The target is the S4 RNA-binding domain of tyrosine--tRNA ligase from Kineococcus radiotolerans.

Target sequence: VRLAQLFADTGLAPSLSGARRTIGEGGAYVNNIKLTDPEATLRDVQLLHGRYAVLRRGKKSLASVAV

Starting nanobody, numbered sequentially along the chain: EVQLQASGGGLVQAGGSLRLSCAASGRIDSSYFMAWFRQAPGKEREFVTAIDWSGGFTSYTDSVKGRFTISRDNAKNTVYLEMNSLKPEDTAVYYCATVRLRRFVGLGDEGYYDYWGQGTQVTVSS

Modelled complex:
Amino acid sequence: VRLAQLFADTGLAPSLSGARRTIGEGGAYVNNIKLTDPEATLRDVQLLHGRYAVLRRGKKSLASVAV
Amino acid sequence: EVQLQASGGGLVQAGGSLRLSCAASGRIDSSYFMAWFRQAPGKEREFVTAIDWSGGFTSYTDSVKGRFTISRDNAKNTVYLEMNSLKPEDTAVYYCATVRLRRFVGLGDEGYYDYWGQGTQVTVSS
Repeated sequence: VRLAQLFADTGLAPSLSGARRTIGEGGAYVNNIKLTDPEATLRDVQLLHGRYAVLRRGKKSLASVAV
Repeated sequence: EVQLQASGGGLVQAGGSLRLSCAASGRIDSSYFMAWFRQAPGKEREFVTAIDWSGGFTSYTDSVKGRFTISRDNAKNTVYLEMNSLKPEDTAVYYCATVRLRRFVGLGDEGYYDYWGQGTQVTVSS
């Protein structure tokens, strides 16, 4: 699963293209790690407690997803 | 059932510091996040910071990064918020809250939080 798709599906970004742009601009984080590759996937991140990805976009959007 | 008790608020001058506490009763385990929200006069309640069960993951709203530190003491079942370099804009009632993680939780959205403490007032004068 692409991380940009998670941002779009959860509503933290308005669209897949918006999520990809935010990642490229350095405004998106998973489990406090800044994303730089718009094509990054879940296998590129270490899950919190083996189960959770905490997504952050910009200053106000924060969500936890169980995977 | 979880009950939360927030305390530690007060009046402080700009540049000053306060430490808030949120004591939990009941079962809080690895499935729960703890968070602080705040509500300034005339504004909606807003997310400030959150911490996972282990204390290893924290997140902060940008306006408080570098000034506020969330921590927890699992032996006391208590979460703390150390607030430094306080500004008049930090004036608000501060609430602690907790949520049990599930398929999706909007961690910055107060509507997802299951349990709330009563607020504690923080007033920062110039």

All structures and binding outcomes described here come from computation, not from measurement.

With F104I and V105T in the binder's CDR3, predicted affinity is higher than for the starting design. Phe104 lies against target Thr10 and Ala63, whereas the smaller Ile104 keeps only the Thr10 contact. Thr105 makes the same main-chain hydrogen bond to target Ser64 as valine does. In CDR1, Ser31 gains a hydrogen bond to target Arg51, and Phe33 shifts from target Leu48 to Tyr52. Neither replacement can be credited alone, and both are carried forward.

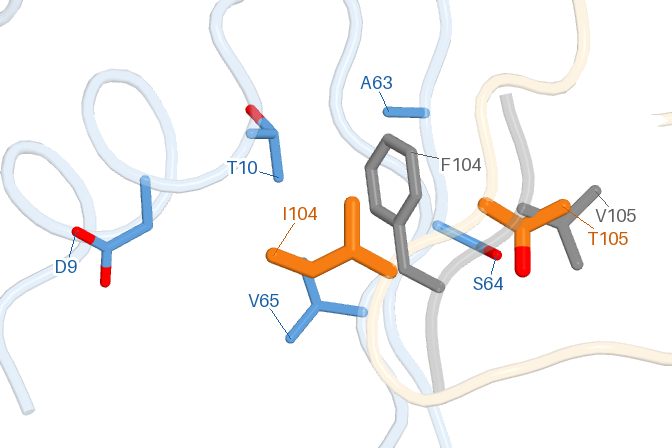
F104I and V105T near target Thr10, Ala63 and Ser64, with old side chains in gray, new ones in orange and target residues in blue. Each close-up shows one of several predicted models, with close polar atoms joined by dashes; only those that persist from model to model count as bonds in the text.

F33Y, in CDR1, is predicted to be strongly deleterious and is not kept. The binder's Phe33 rests against target Tyr52, but with tyrosine here the complex cannot be modelled reliably. The only addition is a hydroxyl, which suggests that the tip of the ring has little room or no partner for a polar group.

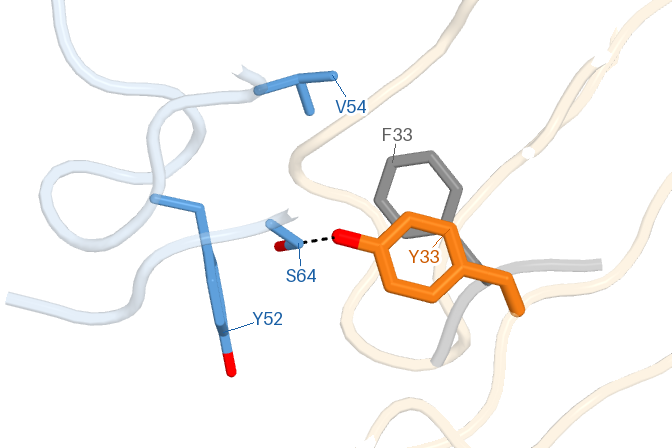
F33Y beside target Tyr52, Val54 and Ser64.

Combining S54D and T58R in CDR2 with G106L in CDR3 is expected to enhance affinity, and this variant becomes the best design so far. Asp54 settles against target His49, which serine only grazes, and a carboxylate is a plausible partner for a histidine. Arg58 preserves the backbone hydrogen bond to target Asn32. Like glycine, Leu106 only brushes target Leu62 and Ala63, though it also just reaches Thr10, while binder Leu107 loses its contact with Ala63. The closer fit at His49 may be responsible, but no variant isolates it.

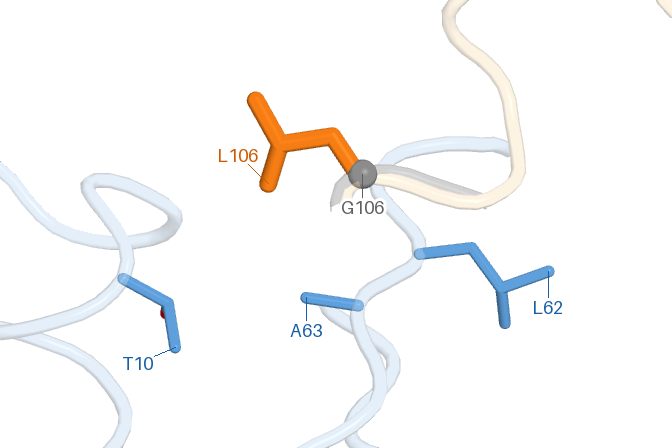
G106L with target Thr10, Leu62 and Ala63.

When S30D and F33L in CDR1 are joined by L107F in CDR3, predicted affinity is much lower, and the set is dropped. In the best design so far, Ser30 touches target His49 and hydrogen-bonds to Arg51, Phe33 meets target Tyr52, and Leu107 fits against target Val54, Leu62 and Ser64. The variant has no dependable bound structure. Reshaping either hydrophobic side chain could spoil the fit, and a contribution from Asp30 cannot be excluded.

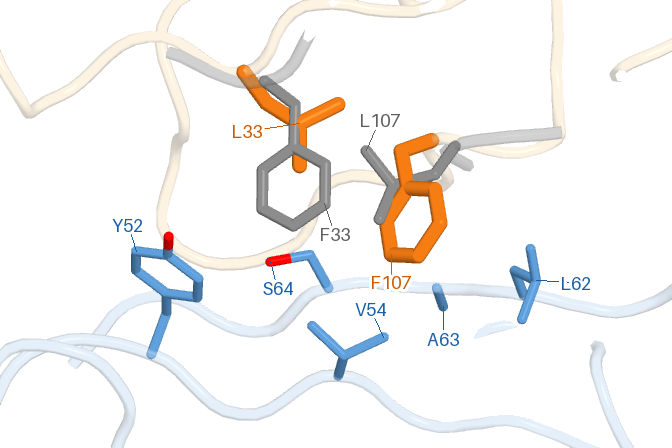
L107F and F33L among target Tyr52, Val54, Leu62, Ala63 and Ser64.

The pair R58T and T105R is expected to reduce affinity sharply and is not retained. Beforehand, binder Arg58 and Thr105 form backbone hydrogen bonds with target Asn32 and Ser64, respectively; afterwards, the binder's placement is uncertain. Threonine at position 58 makes the Asn32 bond in earlier designs, so suspicion falls on Arg105. Its long, charged side chain may not fit where the compact, β-branched valine and threonine both pair with the target strand.

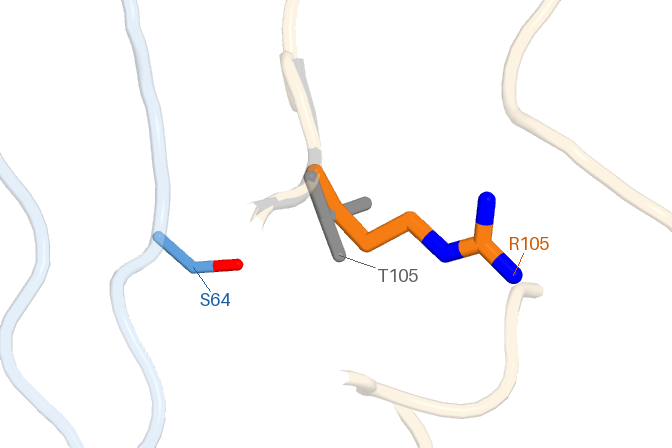
T105R next to target Ser64.

R103G in CDR3 gives a far lower predicted affinity, so arginine stays. The main-chain hydrogen bond to target Ala66 survives with glycine. Elsewhere, binder Leu106 gains contact with target Ala63, and binder Ser31 loses its bond to target Arg51. These changes do not readily explain so large an effect. One possibility is that glycine loosens the loop and makes its bound shape more costly to adopt.

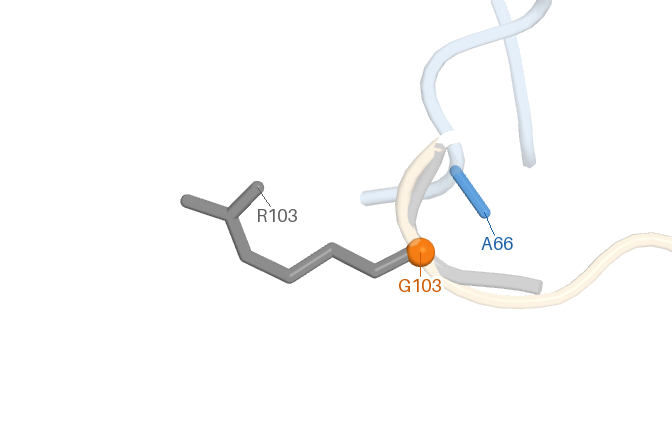
R103G next to target Ala66.

Further along CDR3, L106D is predicted to be highly deleterious, and leucine is kept. Leu106 makes only glancing contact with target Thr10, Leu62 and Ala63. Aspartate still skims Leu62 and Ala63, while the bond from binder Ser31 to target Arg51 disappears. Since little packing is lost, the penalty may come from placing a charge beside nonpolar side chains that cannot make up for the water it sheds.

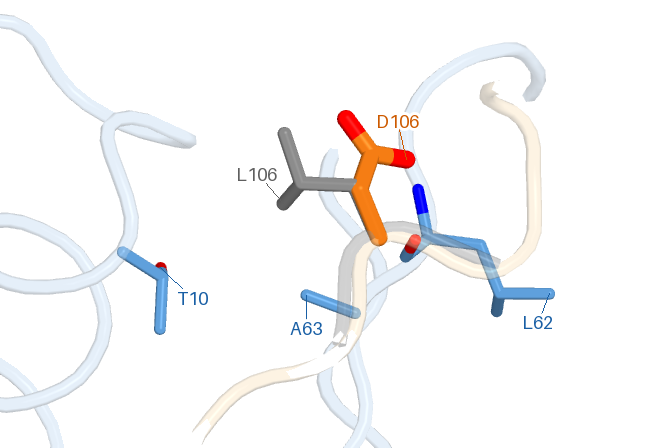
L106D with target Thr10, Leu62 and Ala63.

The CDR2 replacement D52R is expected to reduce affinity greatly and is set aside. The binder's Asp52 hydrogen-bonds to the target's Tyr52, whereas the arginine variant yields no trustworthy arrangement of the two proteins. Arginine both reverses the charge and lengthens the side chain, and this variant does not tell those effects apart.

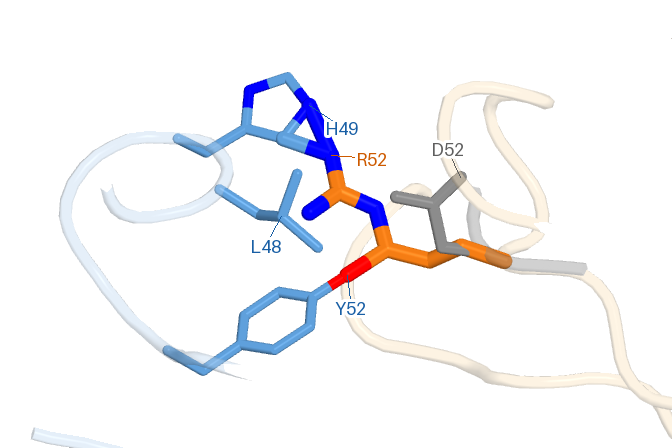
D52R near target Leu48, His49 and Tyr52.

At the same position, D52L is predicted to be beneficial and is carried forward. Leucine trades the hydrogen bond to target Tyr52 for packing against target Leu48 and His49, and binder Leu107 regains target Ala63. The gain comes even though binder Ser30 and Ser31 lose their bonds to target Arg51 and binder Phe33 leaves Tyr52. This patch seems to prefer a medium-sized hydrophobic side chain to either charged one, so the loss of aspartate's hydrogen bond is unlikely to account for the arginine result by itself.

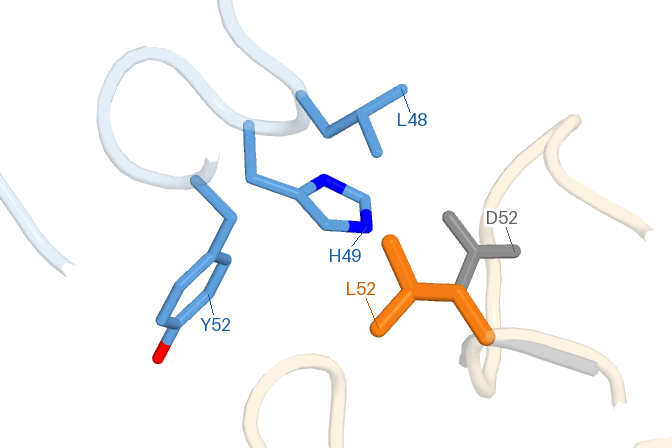
D52L near target Leu48, His49 and Tyr52.

For the variant with S31G in CDR1 and L107R in CDR3, predicted affinity is much lower, and neither replacement is adopted. Ser31 has only a marginal contact with target Tyr52. Leu107 is more deeply engaged, pairing its backbone with target Leu62 and lying against Leu62, Ala63 and Ser64. No reliable complex emerges for the variant. A charge on this largely nonpolar surface is the likelier cause, although added flexibility in CDR1 may contribute.

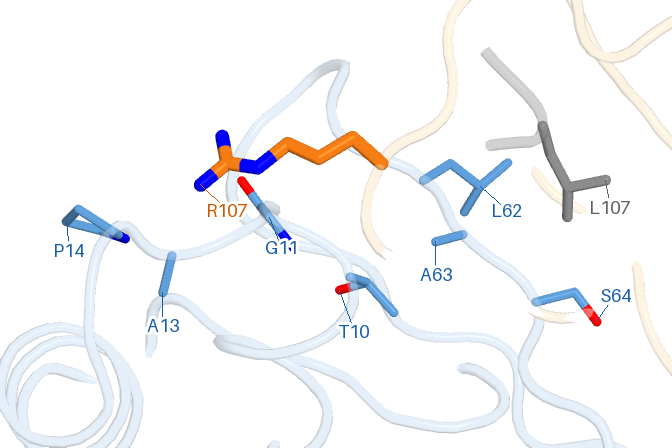
L107R, with the variant superimposed on the earlier design's pose, near target Thr10, Pro14, Leu62, Ala63 and Ser64.

L107Y on its own is predicted to be severely deleterious, so Leu107 remains. Where leucine sits along target Leu62 to Ser64, tyrosine leaves the binding mode unresolved. Together with the phenylalanine and arginine variants, which carry other replacements too, this points to a site sized for leucine and intolerant of larger side chains.

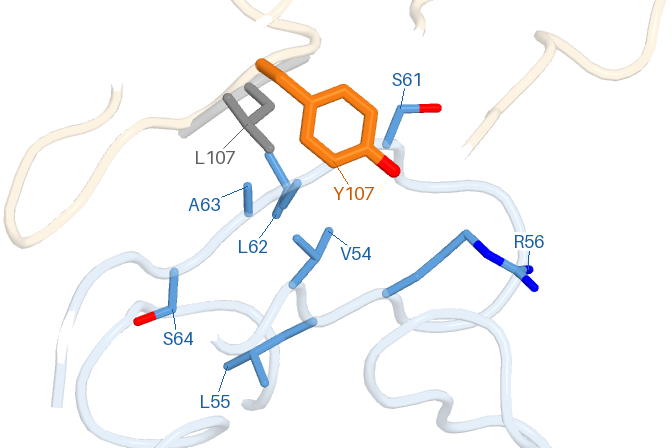
L107Y among target Val54, Arg56, Leu62, Ala63 and Ser64.

With W53I in CDR2, predicted affinity is higher, making this the best design so far. Trp53 has no consistent contact with the target. After the replacement, the backbones of binder Ile53 and Gly55 both hydrogen-bond to target His49. Because the new bonds use the main chain, the benefit is probably indirect: a smaller, β-branched residue may let CDR2 settle against this target loop.

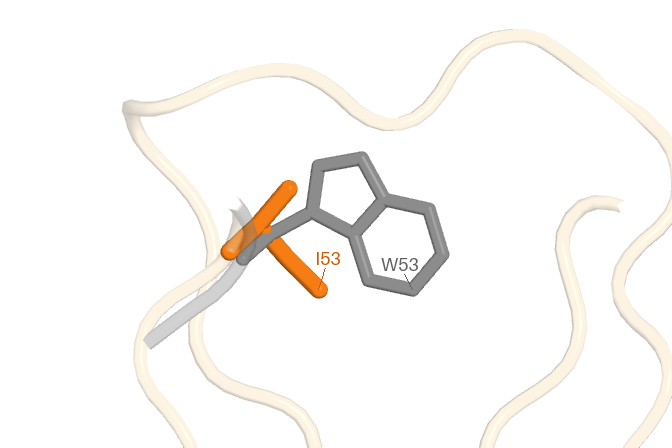
W53I, with no target residue near enough to be drawn.

G108V in CDR3 is predicted to be neutral, and glycine is retained. Valine makes real contact with target Leu62, which glycine hardly reaches, and binder Leu101 picks up target Ser64. The added contacts do not explain the unchanged outcome; perhaps they are offset by strain in a backbone better suited to glycine.

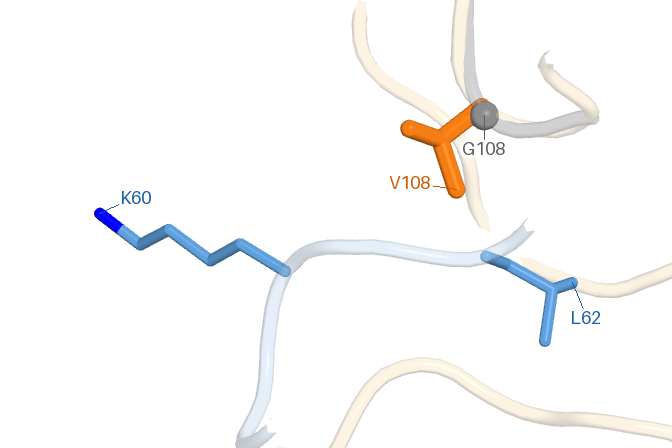
G108V beside target Lys60 and Leu62.

Together, L52D, I104F and T105P are expected to reduce affinity substantially, and none is kept. In the best design so far, Leu52 contacts target Leu48 and His49, Ile104 contacts target Thr10, and Thr105 pairs with the backbone of target Ser64. The variant cannot be placed with confidence. Asp52 and Phe104 both engage the target in the starting design, which makes proline the main suspect, as it lacks an amide hydrogen and tends to disrupt strand pairing. Undoing D52L probably adds to the cost.

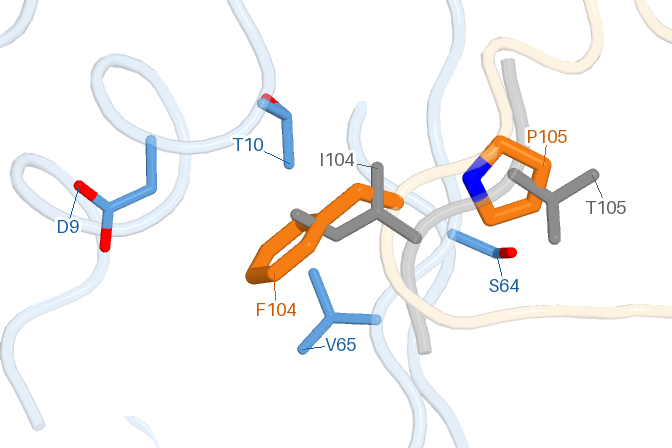
I104F and T105P with target Asp9, Thr10, Ser64 and Val65.

A variant spanning the three CDRs, with S31G, F57M and R103I, has a far lower predicted affinity and is discarded. Before the change, Ser31 just reaches target Tyr52, Phe57 nestles among target Asn31, Asn32, Leu48 and Val54, and Arg103 shares a main-chain bond with target Ala66. The variant's own contacts are too uncertain to describe. Losing the well-surrounded aromatic ring is a plausible cause, but R103G shows that position 103 is sensitive too.

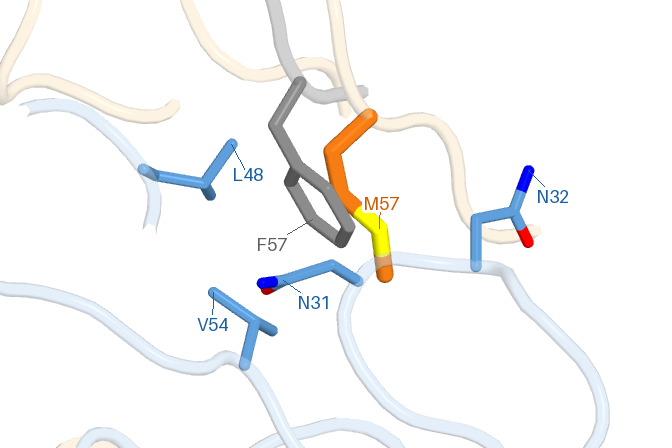
F57M among target Asn31, Asn32, Leu48 and Val54.

F57T alone, in CDR2, is predicted to be strongly deleterious, so phenylalanine stays. Its ring spans the target surface from Asn31 and Asn32 to Leu48 and Val54, and with threonine no convincing complex is found. A short, polar side chain presumably cannot cover that surface, which also strengthens the suspicion about F57M.

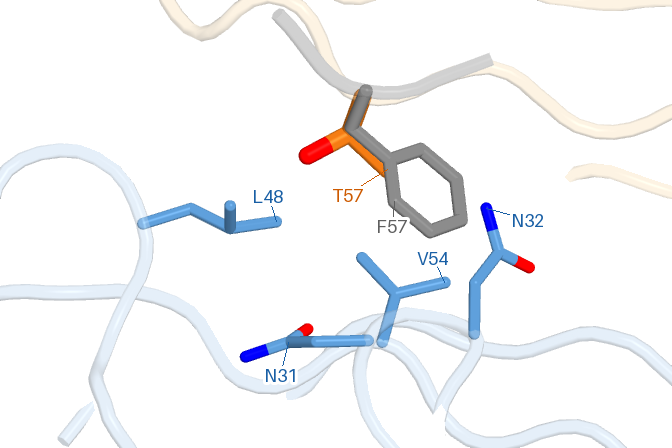
F57T, with the variant overlaid on the earlier design's pose, among target Asn31, Asn32, Leu48 and Val54.

L101V in CDR3 is expected to reduce affinity by a wide margin and is not carried forward. Both side chains touch target Tyr52, and the variant even adds contacts from binder Phe33 to target Ser64 and from binder Leu52 to target Tyr52. The contacts therefore do not account for the loss. The shorter valine may fill the space less well or alter the shape of the loop.

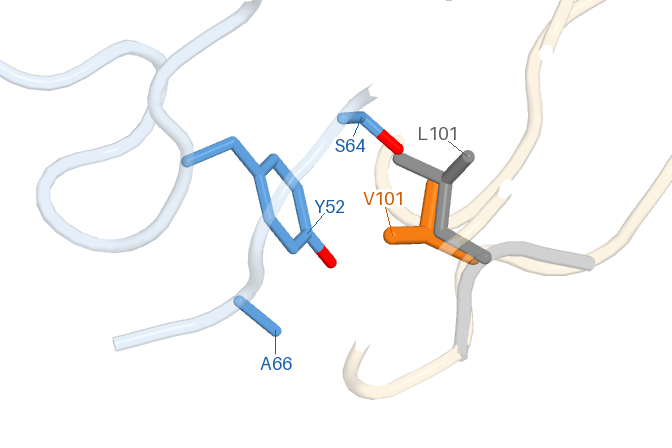
L101V with target Tyr52, Ser64 and Ala66.

The best design overall carries D52L, W53I, S54D, T58R, F104I, V105T and G106L. Its predicted affinity is much higher than that of the starting design, and its interface is modelled with confidence.

Final sequence: EVQLQASGGGLVQAGGSLRLSCAASGRIDSSYFMAWFRQAPGKEREFVTAILIDGGFRSYTDSVKGRFTISRDNAKNTVYLEMNSLKPEDTAVYYCATVRLRRITLLGDEGYYDYWGQGTQVTVSS

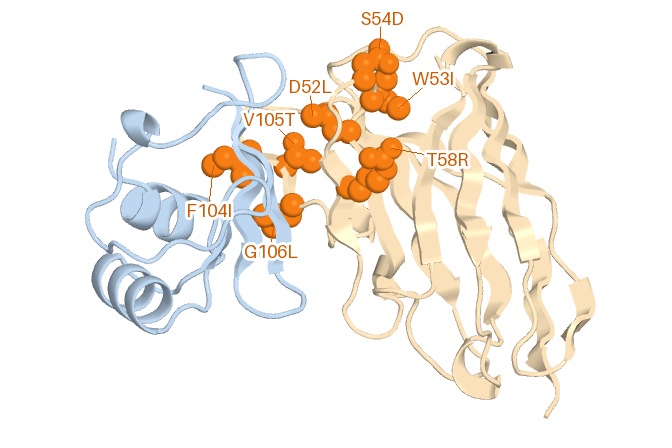
The whole final complex, with the target in pale blue, the binder in pale orange and side chains that differ from the start as orange spheres.

Against this target, the predictions favor a binder whose CDR3 pairs with a target strand, through the main chain of positions 103, 105 and 107 with target Ala66, Ser64 and Leu62. Suitable side chains are arginine at 103, a compact β-branched residue such as threonine at 105, and leucine at 107. Hydrophobic packing supports this pairing, with binder Leu101 on target Tyr52 and binder Ile104 on target Thr10.

In CDR2, they favor leucine at 52 against target Leu48 and His49, isoleucine at 53 with the loop's backbone bonded to His49, and phenylalanine at 57 across target Asn31, Asn32, Leu48 and Val54. In CDR1, position 33 is best left as phenylalanine, which lies on target Val54 in the final model.

The predictions argue against a charged residue at binder position 52, aspartate at 106, tyrosine at 33 or 107, glycine at 103, and shorter side chains at 57 or 101. On the weaker evidence of combined replacements, they also disfavor arginine or proline at 105 and arginine or phenylalanine at 107.